# A minibinder for a Pseudomonadota sugar ABC transporter

The target was a sugar ABC transporter from Pseudomonadota, possibly a single domain of it.

Target sequence: MFYIVECSYNAPESEAEWNAFYSQQKLPALISVAGFTTSQRFRAVKSGCPVYLAIHTINDANILSSEDYRLKGGGNFSRWQVCITDWHRNLYEGEGLAPAISSDEILLLSAKPIDFLETELGYQGLEMHAVGLDKSPNYRVAYVLPVEMASLFTDMSGVYLYEPLTPQLQSAEKGKP

Starting binder sequence: GEEEEEEAKFRYLIRMLRRLVRKTSNTELLRRIIDRLLRRYAGNGSAAARRFRRILRRFRAQL

Predicted complex (target, then binder):
Amino acid sequence: MFYIVECSYNAPESEAEWNAFYSQQKLPALISVAGFTTSQRFRAVKSGCPVYLAIHTINDANILSSEDYRLKGGGNFSRWQVCITDWHRNLYEGEGLAPAISSDEILLLSAKPIDFLETELGYQGLEMHAVGLDKSPNYRVAYVLPVEMASLFTDMSGVYLYEPLTPQLQSAEKGKP
Amino acid sequence: GEEEEEEAKFRYLIRMLRRLVRKTSNTELLRRIIDRLLRRYAGNGSAAARRFRRILRRFRAQL
Repeated sequence: MFYIVECSYNAPESEAEWNAFYSQQKLPALISVAGFTTSQRFRAVKSGCPVYLAIHTINDANILSSEDYRLKGGGNFSRWQVCITDWHRNLYEGEGLAPAISSDEILLLSAKPIDFLETELGYQGLEMHAVGLDKSPNYRVAYVLPVEMASLFTDMSGVYLYEPLTPQLQSAEKGKP
Repeated sequence: GEEEEEEAKFRYLIRMLRRLVRKTSNTELLRRIIDRLLRRYAGNGSAAARRFRRILRRFRAQL
């Protein structure tokens, strides 16, 4: 199950500090929650979507109601909350773990499958169907591409590109029994 | 028809390749994409596919 958190930030003076807090403190705390399997942060490289995105692999939706999640800073941005805009949270069903995106790759999120990527170039789409929280968008497909391919999608409607801000963090078999 | 759809697809793929060639010096990536497309259309005997493969070989030779 994929947990996707999107937001933007509206205070340039503190944005670097907030990003450091999120990447170096909040994300490591979240990956320590029982039932979080992977976590990775991203920044959008196109306009038209929230600037920041985090993808988590979690065992089930009940983890987000757990005391462990709440105590480790889940569901809020602490003293930075007043600066958070475009805050969206979605739960998606999909196969396996969220893909790990390396520094020479880019994450593409699309409203619909991109036929030439799958058929002509052989890139497998990871389909995501909304099952909880905002349920907006209700469907997404993810592609992991070489970063050099980003220029192909600059002007493509319904397609958004994300560069990694962190490596993918992985839990040591922390999961809900 | 099918011929018009095939020609439109090959024109799109050629435009994609020209865009990548202008934007990156990663010749390994470009060769991998070109070689995959050459393999995919190797058995296609249409005039459009033969022209497409000729263009792909020209791109590859310039890398």

All structures and binding effects described here were predicted, and none was measured.

## The loop after helix 1 and its neighbours

Round 1 made S25G and N26A in a loop of the starting binder, which served as the template (the best design so far). S25 had no steady target contact, while N26 lay against the target's E148 and hydrogen-bonded to it. The variant's predicted affinity sank below the template's. A26 still touched E148, but a methyl group cannot donate a hydrogen bond. That loss may have been the cost, though G25 could also have loosened the loop.

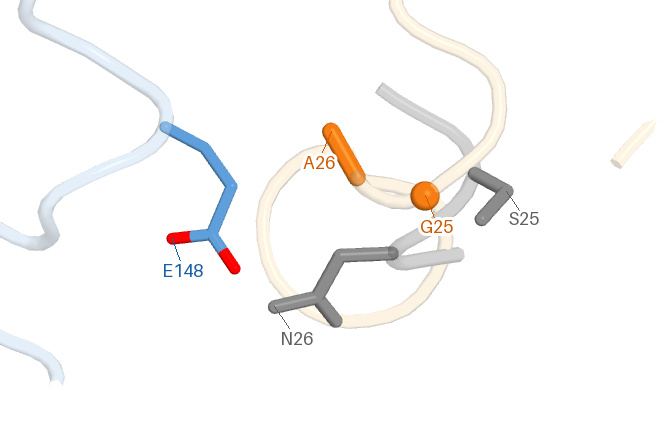
N26A and S25G near the target's E148, with old side chains in gray, new ones in orange and target residues in blue. Each close-up shows one of several predicted models, with close polar atoms joined by dashes; some don't hold up in repeat predictions, and the text doesn't count them.

Round 2 combined K23V in helix 1 with I33F in helix 2. K23 had rested on the target's S151, and I33 had only grazed its L121. Together the changes sharply reduced predicted binding. The variant could not be placed reliably on the target, and neither change could be singled out.

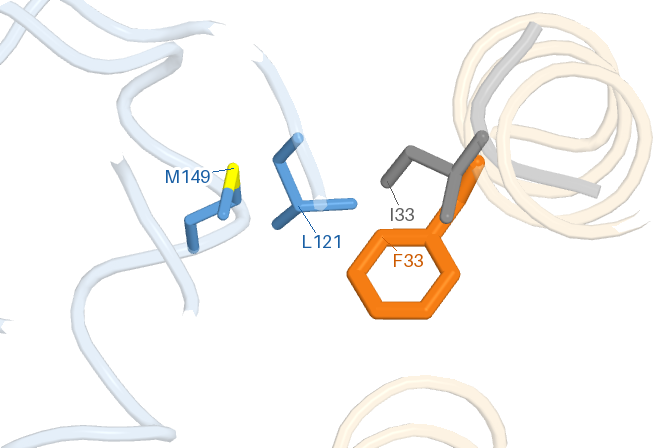
I33F with the target's L121 and M149.

Round 3 paired N26A with I33F, replacing the hydrogen-bond partner of the target's E148 and the light contact with its L121. The pair severely impaired modelled binding. Again no dependable complex emerged. Both changes had appeared in earlier losses, so either might have contributed.

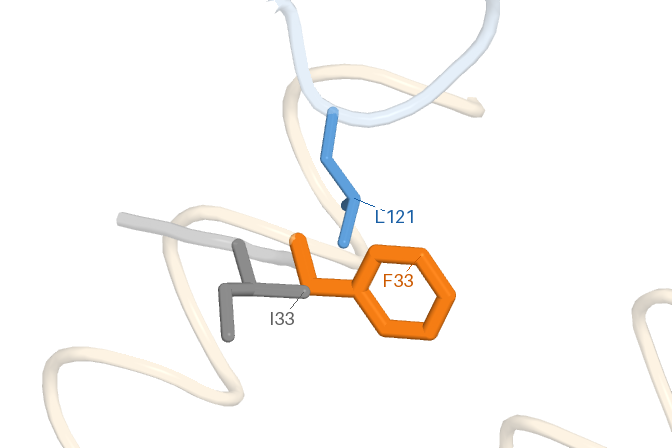
I33F beside the target's L121.

Round 4 made N44S in a loop and I55T in helix 3, where neither original residue touched the target consistently. Affinity was estimated to be close to the template's. The new residues also stayed clear of the target, which probably explained the indifference. The template was kept.

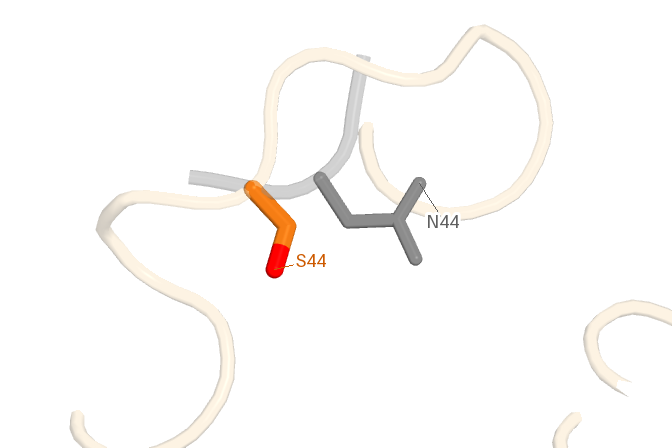
N44S, with no target residue close enough to be drawn.

Round 5 joined I33F, at the slight contact with the target's L121, to A61R in helix 3, where A61 had no lasting contact. The predicted association deteriorated badly, and the binder's placement became uncertain. I33F had now accompanied large losses with three different partners, suggesting that a rigid ring fitted poorly here, although it had not been tested alone.

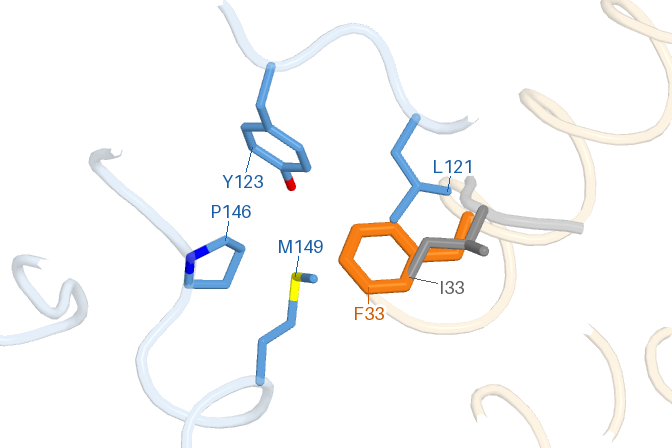
I33F among the target's L121, Y123, P146 and M149.

Round 6 changed only T24N, at a loop residue that sat against the target's E148. The variant's affinity probably fell below the template's. N24 still touched E148, so the contacts did not explain the drop. Threonine's compact, branched shape may have suited the turn better.

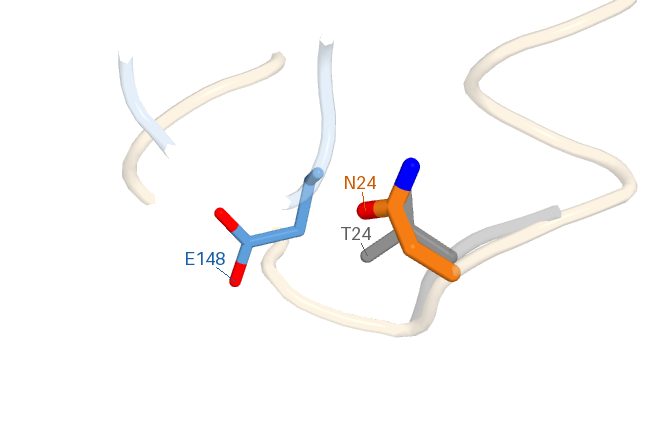
T24N next to the target's E148.

Round 7 made T24V in the loop and R40E in helix 2. T24 had touched the target's E148, and R40 had formed a salt bridge with its E120. In the model, these changes reduced binding. V24 kept its contact, but E40 put a negative charge beside E120, and the binder's K9 lost its own salt bridge to that glutamate. Along helix 1, M16 left the target's L121 and L20 left its M149, while L13 reached its F116 and K23 gained its L152 and a backbone hydrogen bond with S151. Charge repulsion was a plausible cause, though T24V was not excluded.

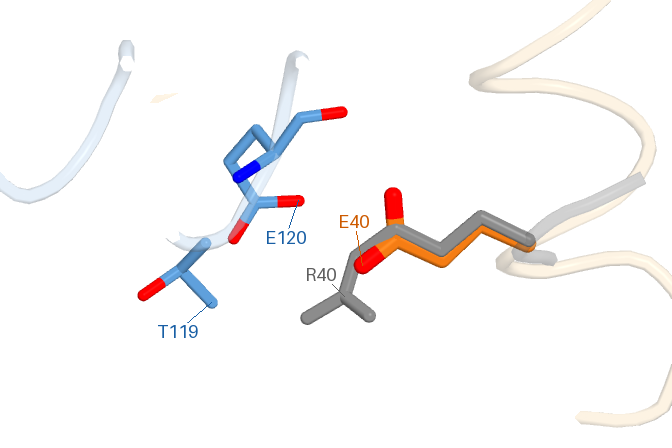
R40E with the target's T119 and E120.

## The contact faces of helices 1 and 2

Round 8 introduced Y12F and K23V, both in helix 1. Y12 had leaned on the target's F116, and K23 on its S151. The pair improved predicted binding and was carried forward as the new template. F12 and V23 kept the same partners, so the contacts gave no clear reason. Removing a hydroxyl and a charge may have suited this largely nonpolar patch, but the credit could not be divided. The result also pointed toward I33F as the problem in round 2.

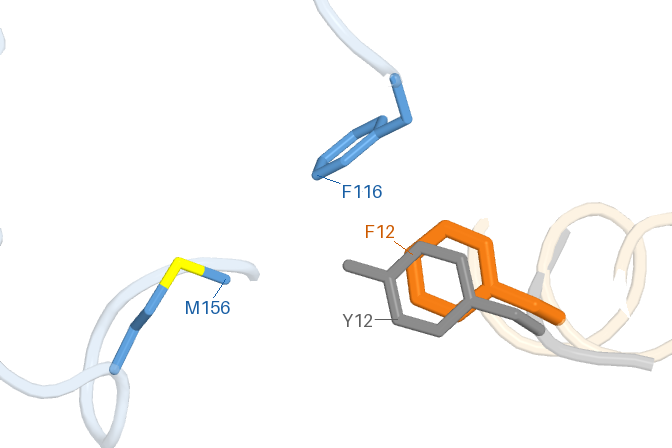
Y12F with the target's F116 and M156.

Round 9 tried N26F in the loop and L37R in helix 2. N26 had hydrogen-bonded to the target's E148, and L37 had lain against its E120. Affinity was estimated to be far lower than the template's, and no trustworthy bound arrangement was found. Phenylalanine could not replace the hydrogen bond, and another arginine may have crowded the binder's R36 and R40.

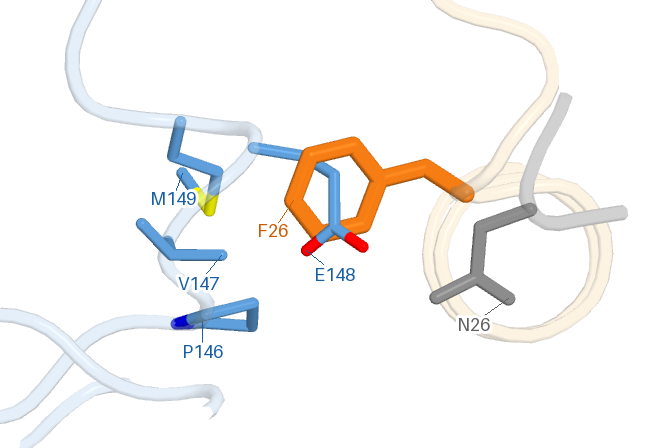
N26F, with the variant laid onto the earlier design's pose, beside the target's P146, V147, E148 and M149.

Round 10 combined L20F in helix 1 with R40A in helix 2. L20 had nestled against the target's M149 and L152, while R40 had made a salt bridge with its E120 and a hydrogen bond to its T119 backbone. The computed association weakened greatly, with no reliable docking position. Alanine could make neither polar interaction, and the ring at 20 may have been too bulky.

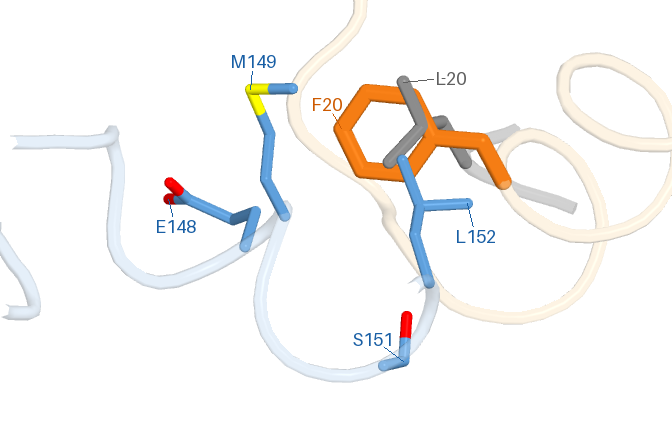
L20F among the target's E148, M149, S151 and L152.

Round 11 made T24V and I33T, where T24 had met the target's E148 and I33 had brushed its L121. The variant's predicted affinity dropped far below the template's. V24 stayed on E148, and T33 only skimmed the target's L121 and M149. The binder's M16 lost L121, although its L13 gained the target's F116 and its L29 gained M149. A small polar residue probably filled the nonpolar space at 33 poorly, and the missing hydroxyl at 24 may have added to the loss.

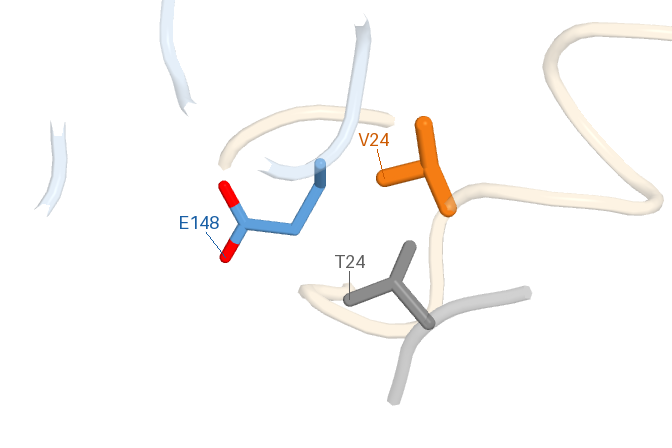
T24V beside the target's E148.

Round 12 tried L13M in helix 1 and L37I in helix 2, replacing leucines that both rested against the target's E120. The changes strongly reduced modelled binding. M13 remained on E120, but I37 shifted to the target's L121, and the binder's R36 lost its hydrogen bond to the E120 backbone. Isoleucine branches closer to the main chain and may have nudged helix 2 out of position, though L13M could have shared the blame.

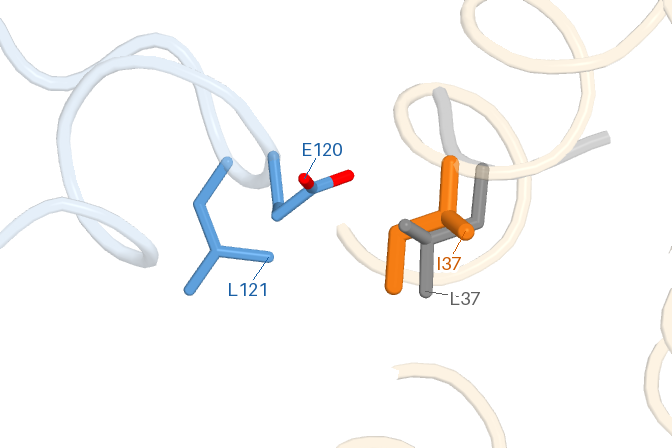
L37I with the target's E120 and L121.

Round 13 introduced K9H and M16N in helix 1. K9 had formed a salt bridge with the target's E120, and M16 had sat among its F116, L121 and L152. The pair heavily impaired predicted binding, leaving the complex poorly defined. Histidine is shorter than lysine and mostly uncharged, and asparagine is a poor match for a hydrophobic hollow, so both were plausible causes.

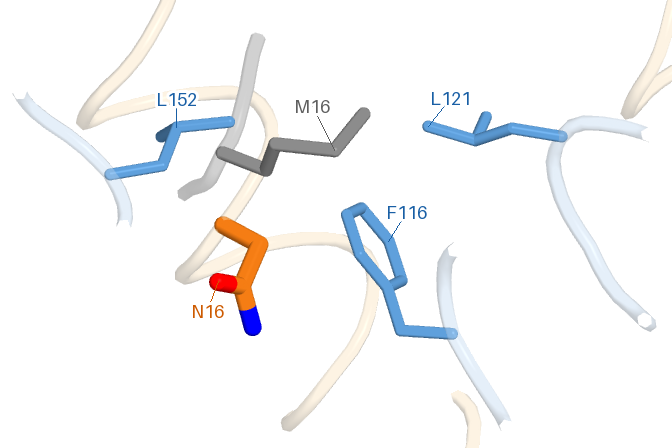
M16N among the target's F116, L121 and L152.

Round 14 paired T24H in the loop with R36M in helix 2. T24 had touched the target's E148, while R36 had lain over its L121 and hydrogen-bonded to the backbone of E120 and L121. The estimated affinity was much lower than the template's, and the binder had no convincing position. Methionine could not supply those hydrogen bonds, and histidine may have been too large for the turn.

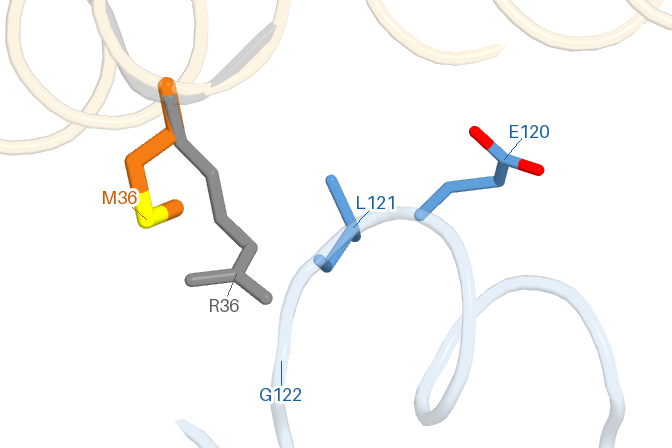
R36M with the target's E120, L121 and G122.

## Helix 1 beside the target's L152

Round 15 made R19Q alone. R19 had rested on the target's L152 and hydrogen-bonded to its S151 backbone. The predicted association held about steady. Q19 preserved both interactions, suggesting that a long hydrogen-bond donor could serve here without a positive charge. The template kept R19.

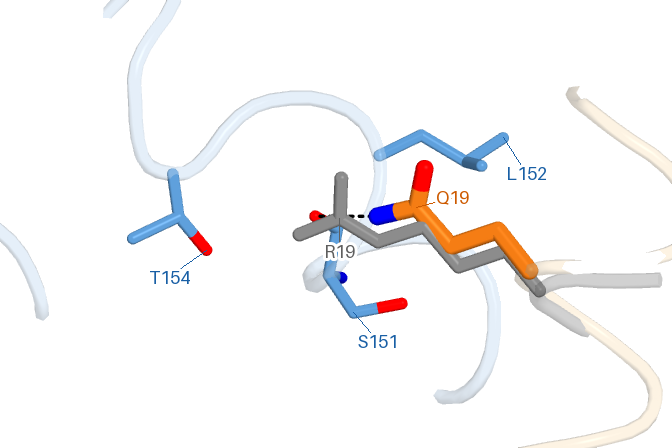
R19Q near the target's S151, L152 and T154.

Round 16 made M16W alone, at the residue lying among the target's F116, L121 and L152. The variant's predicted affinity rose above the template's, and it became the new template. W16 kept those partners and also reached the target's M149, although the binder's R19 lost its hydrogen bond to S151. The broad indole ring probably filled the hydrophobic hollow more completely than methionine had.

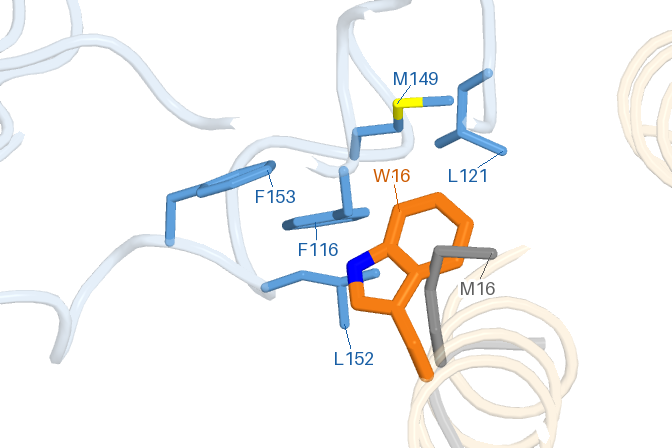
M16W among the target's F116, L121, M149, L152 and F153.

## Helix 2 beside the target's L121 and M149

Round 17 combined V21A in helix 1 with I33L in helix 2. V21 had no persistent target contact, and I33 by now rested on the target's M149. The pair boosted computed binding, and both changes entered the template. A21 stayed off the target, while L33 met its L121, Y123 and M149. The binder's W16 also gained the target's F153, and its L20 gained E148. Leucine's shape likely let the nonpolar surfaces fit more closely, though V21A may have helped, since alanine favors helices.

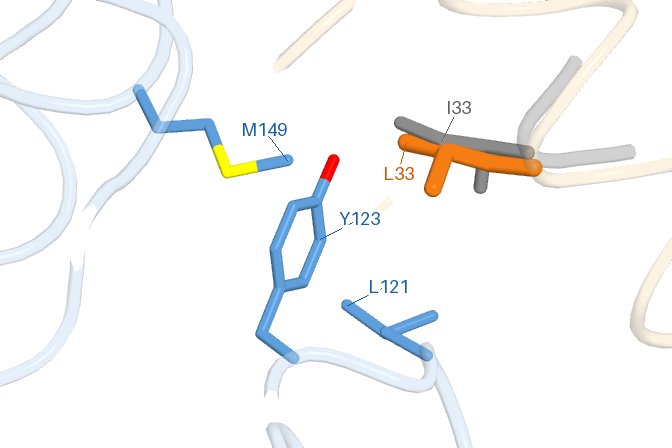
I33L with the target's L121, Y123 and M149.

Round 18 tried R19K and L33F. R19 had lain on the target's L152, and L33 against its L121, Y123 and M149. These changes impaired predicted binding. F33 kept the same partners, but K19 hardly reached L152. The binder's L20, R36 and Y41 also lost their packing against the target's E148, G122 and E120, respectively. The ring may have propped the surfaces apart, with lysine's poorer contact adding to the cost.

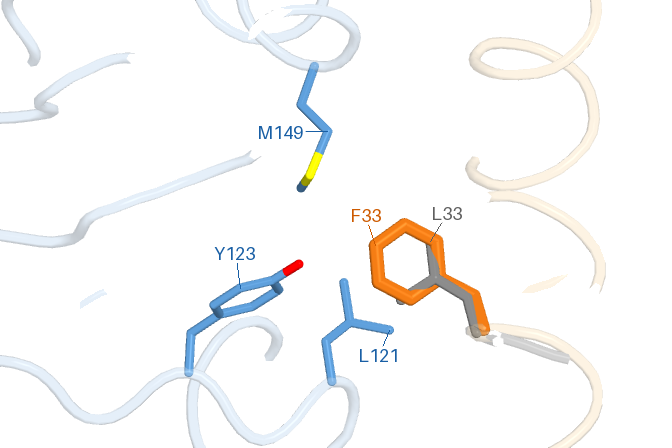
L33F with the target's L121, Y123 and M149.

Round 19 paired L33F with R50K in helix 3. L33 had fitted against the target's L121, Y123 and M149, whereas R50 had no stable contact. Affinity was estimated to be far below the template's. F33 again retained its neighbours and K50 stayed off the target, so the contacts did not account for the size of the loss. A poor fit of phenylalanine at 33 was the likeliest reading, since every variant carrying it had fared worse.

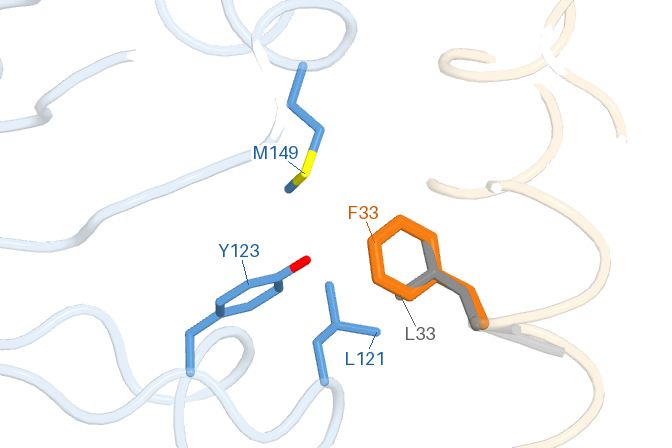
L33F beside the target's L121, Y123 and M149.

## The interface as a whole

The best design was the template from round 17, carrying Y12F, M16W, V21A, K23V and I33L. It was predicted to bind far better than the starting binder, and its interface was modelled with confidence.

Final binder sequence: GEEEEEEAKFRFLIRWLRRLARVTSNTELLRRLIDRLLRRYAGNGSAAARRFRRILRRFRAQL

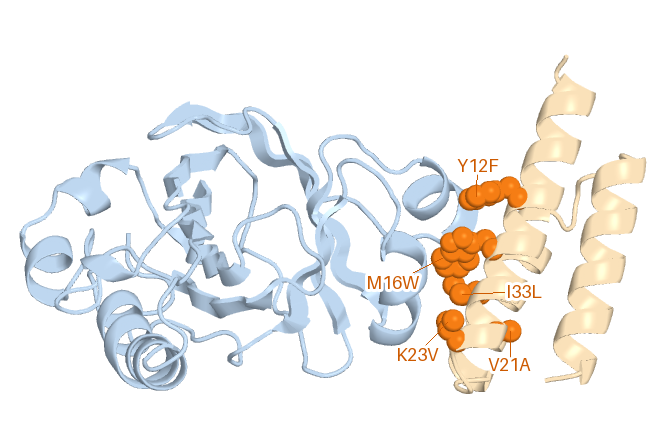
The whole final complex, with the target in pale blue, the binder in pale orange and the side chains that differ from the start as orange spheres.

The predictions favored a closely fitted hydrophobic centre. A large aromatic at binder position 16 suited the hollow formed by the target's F116, L121, M149, L152 and F153, and was the only change shown to help on its own. Around it, the preferred design had F12 on the target's F116, L20 on its M149 and L152, L29 on its P146, and L33 on its L121, Y123 and M149.

They also favored polar anchors at both ends. The target's E120 was held by the binder's positively charged K9 and R40 and by a hydrogen bond from Y41, with L13 and L37 alongside and R36 bonding to the nearby backbone. The target's E148 was best served by the binder's compact T24 and hydrogen-bonding N26. Position 19 accepted arginine or glutamine, and positions 44 and 55 tolerated change away from the interface.

The predictions argued against phenylalanine or threonine at 33, a small polar residue at 16, a ring at 20, a negative charge facing the target's E120, and replacing T24, L37 or the polar anchors. Most of these warnings came from paired changes, so they were less certain for any one residue.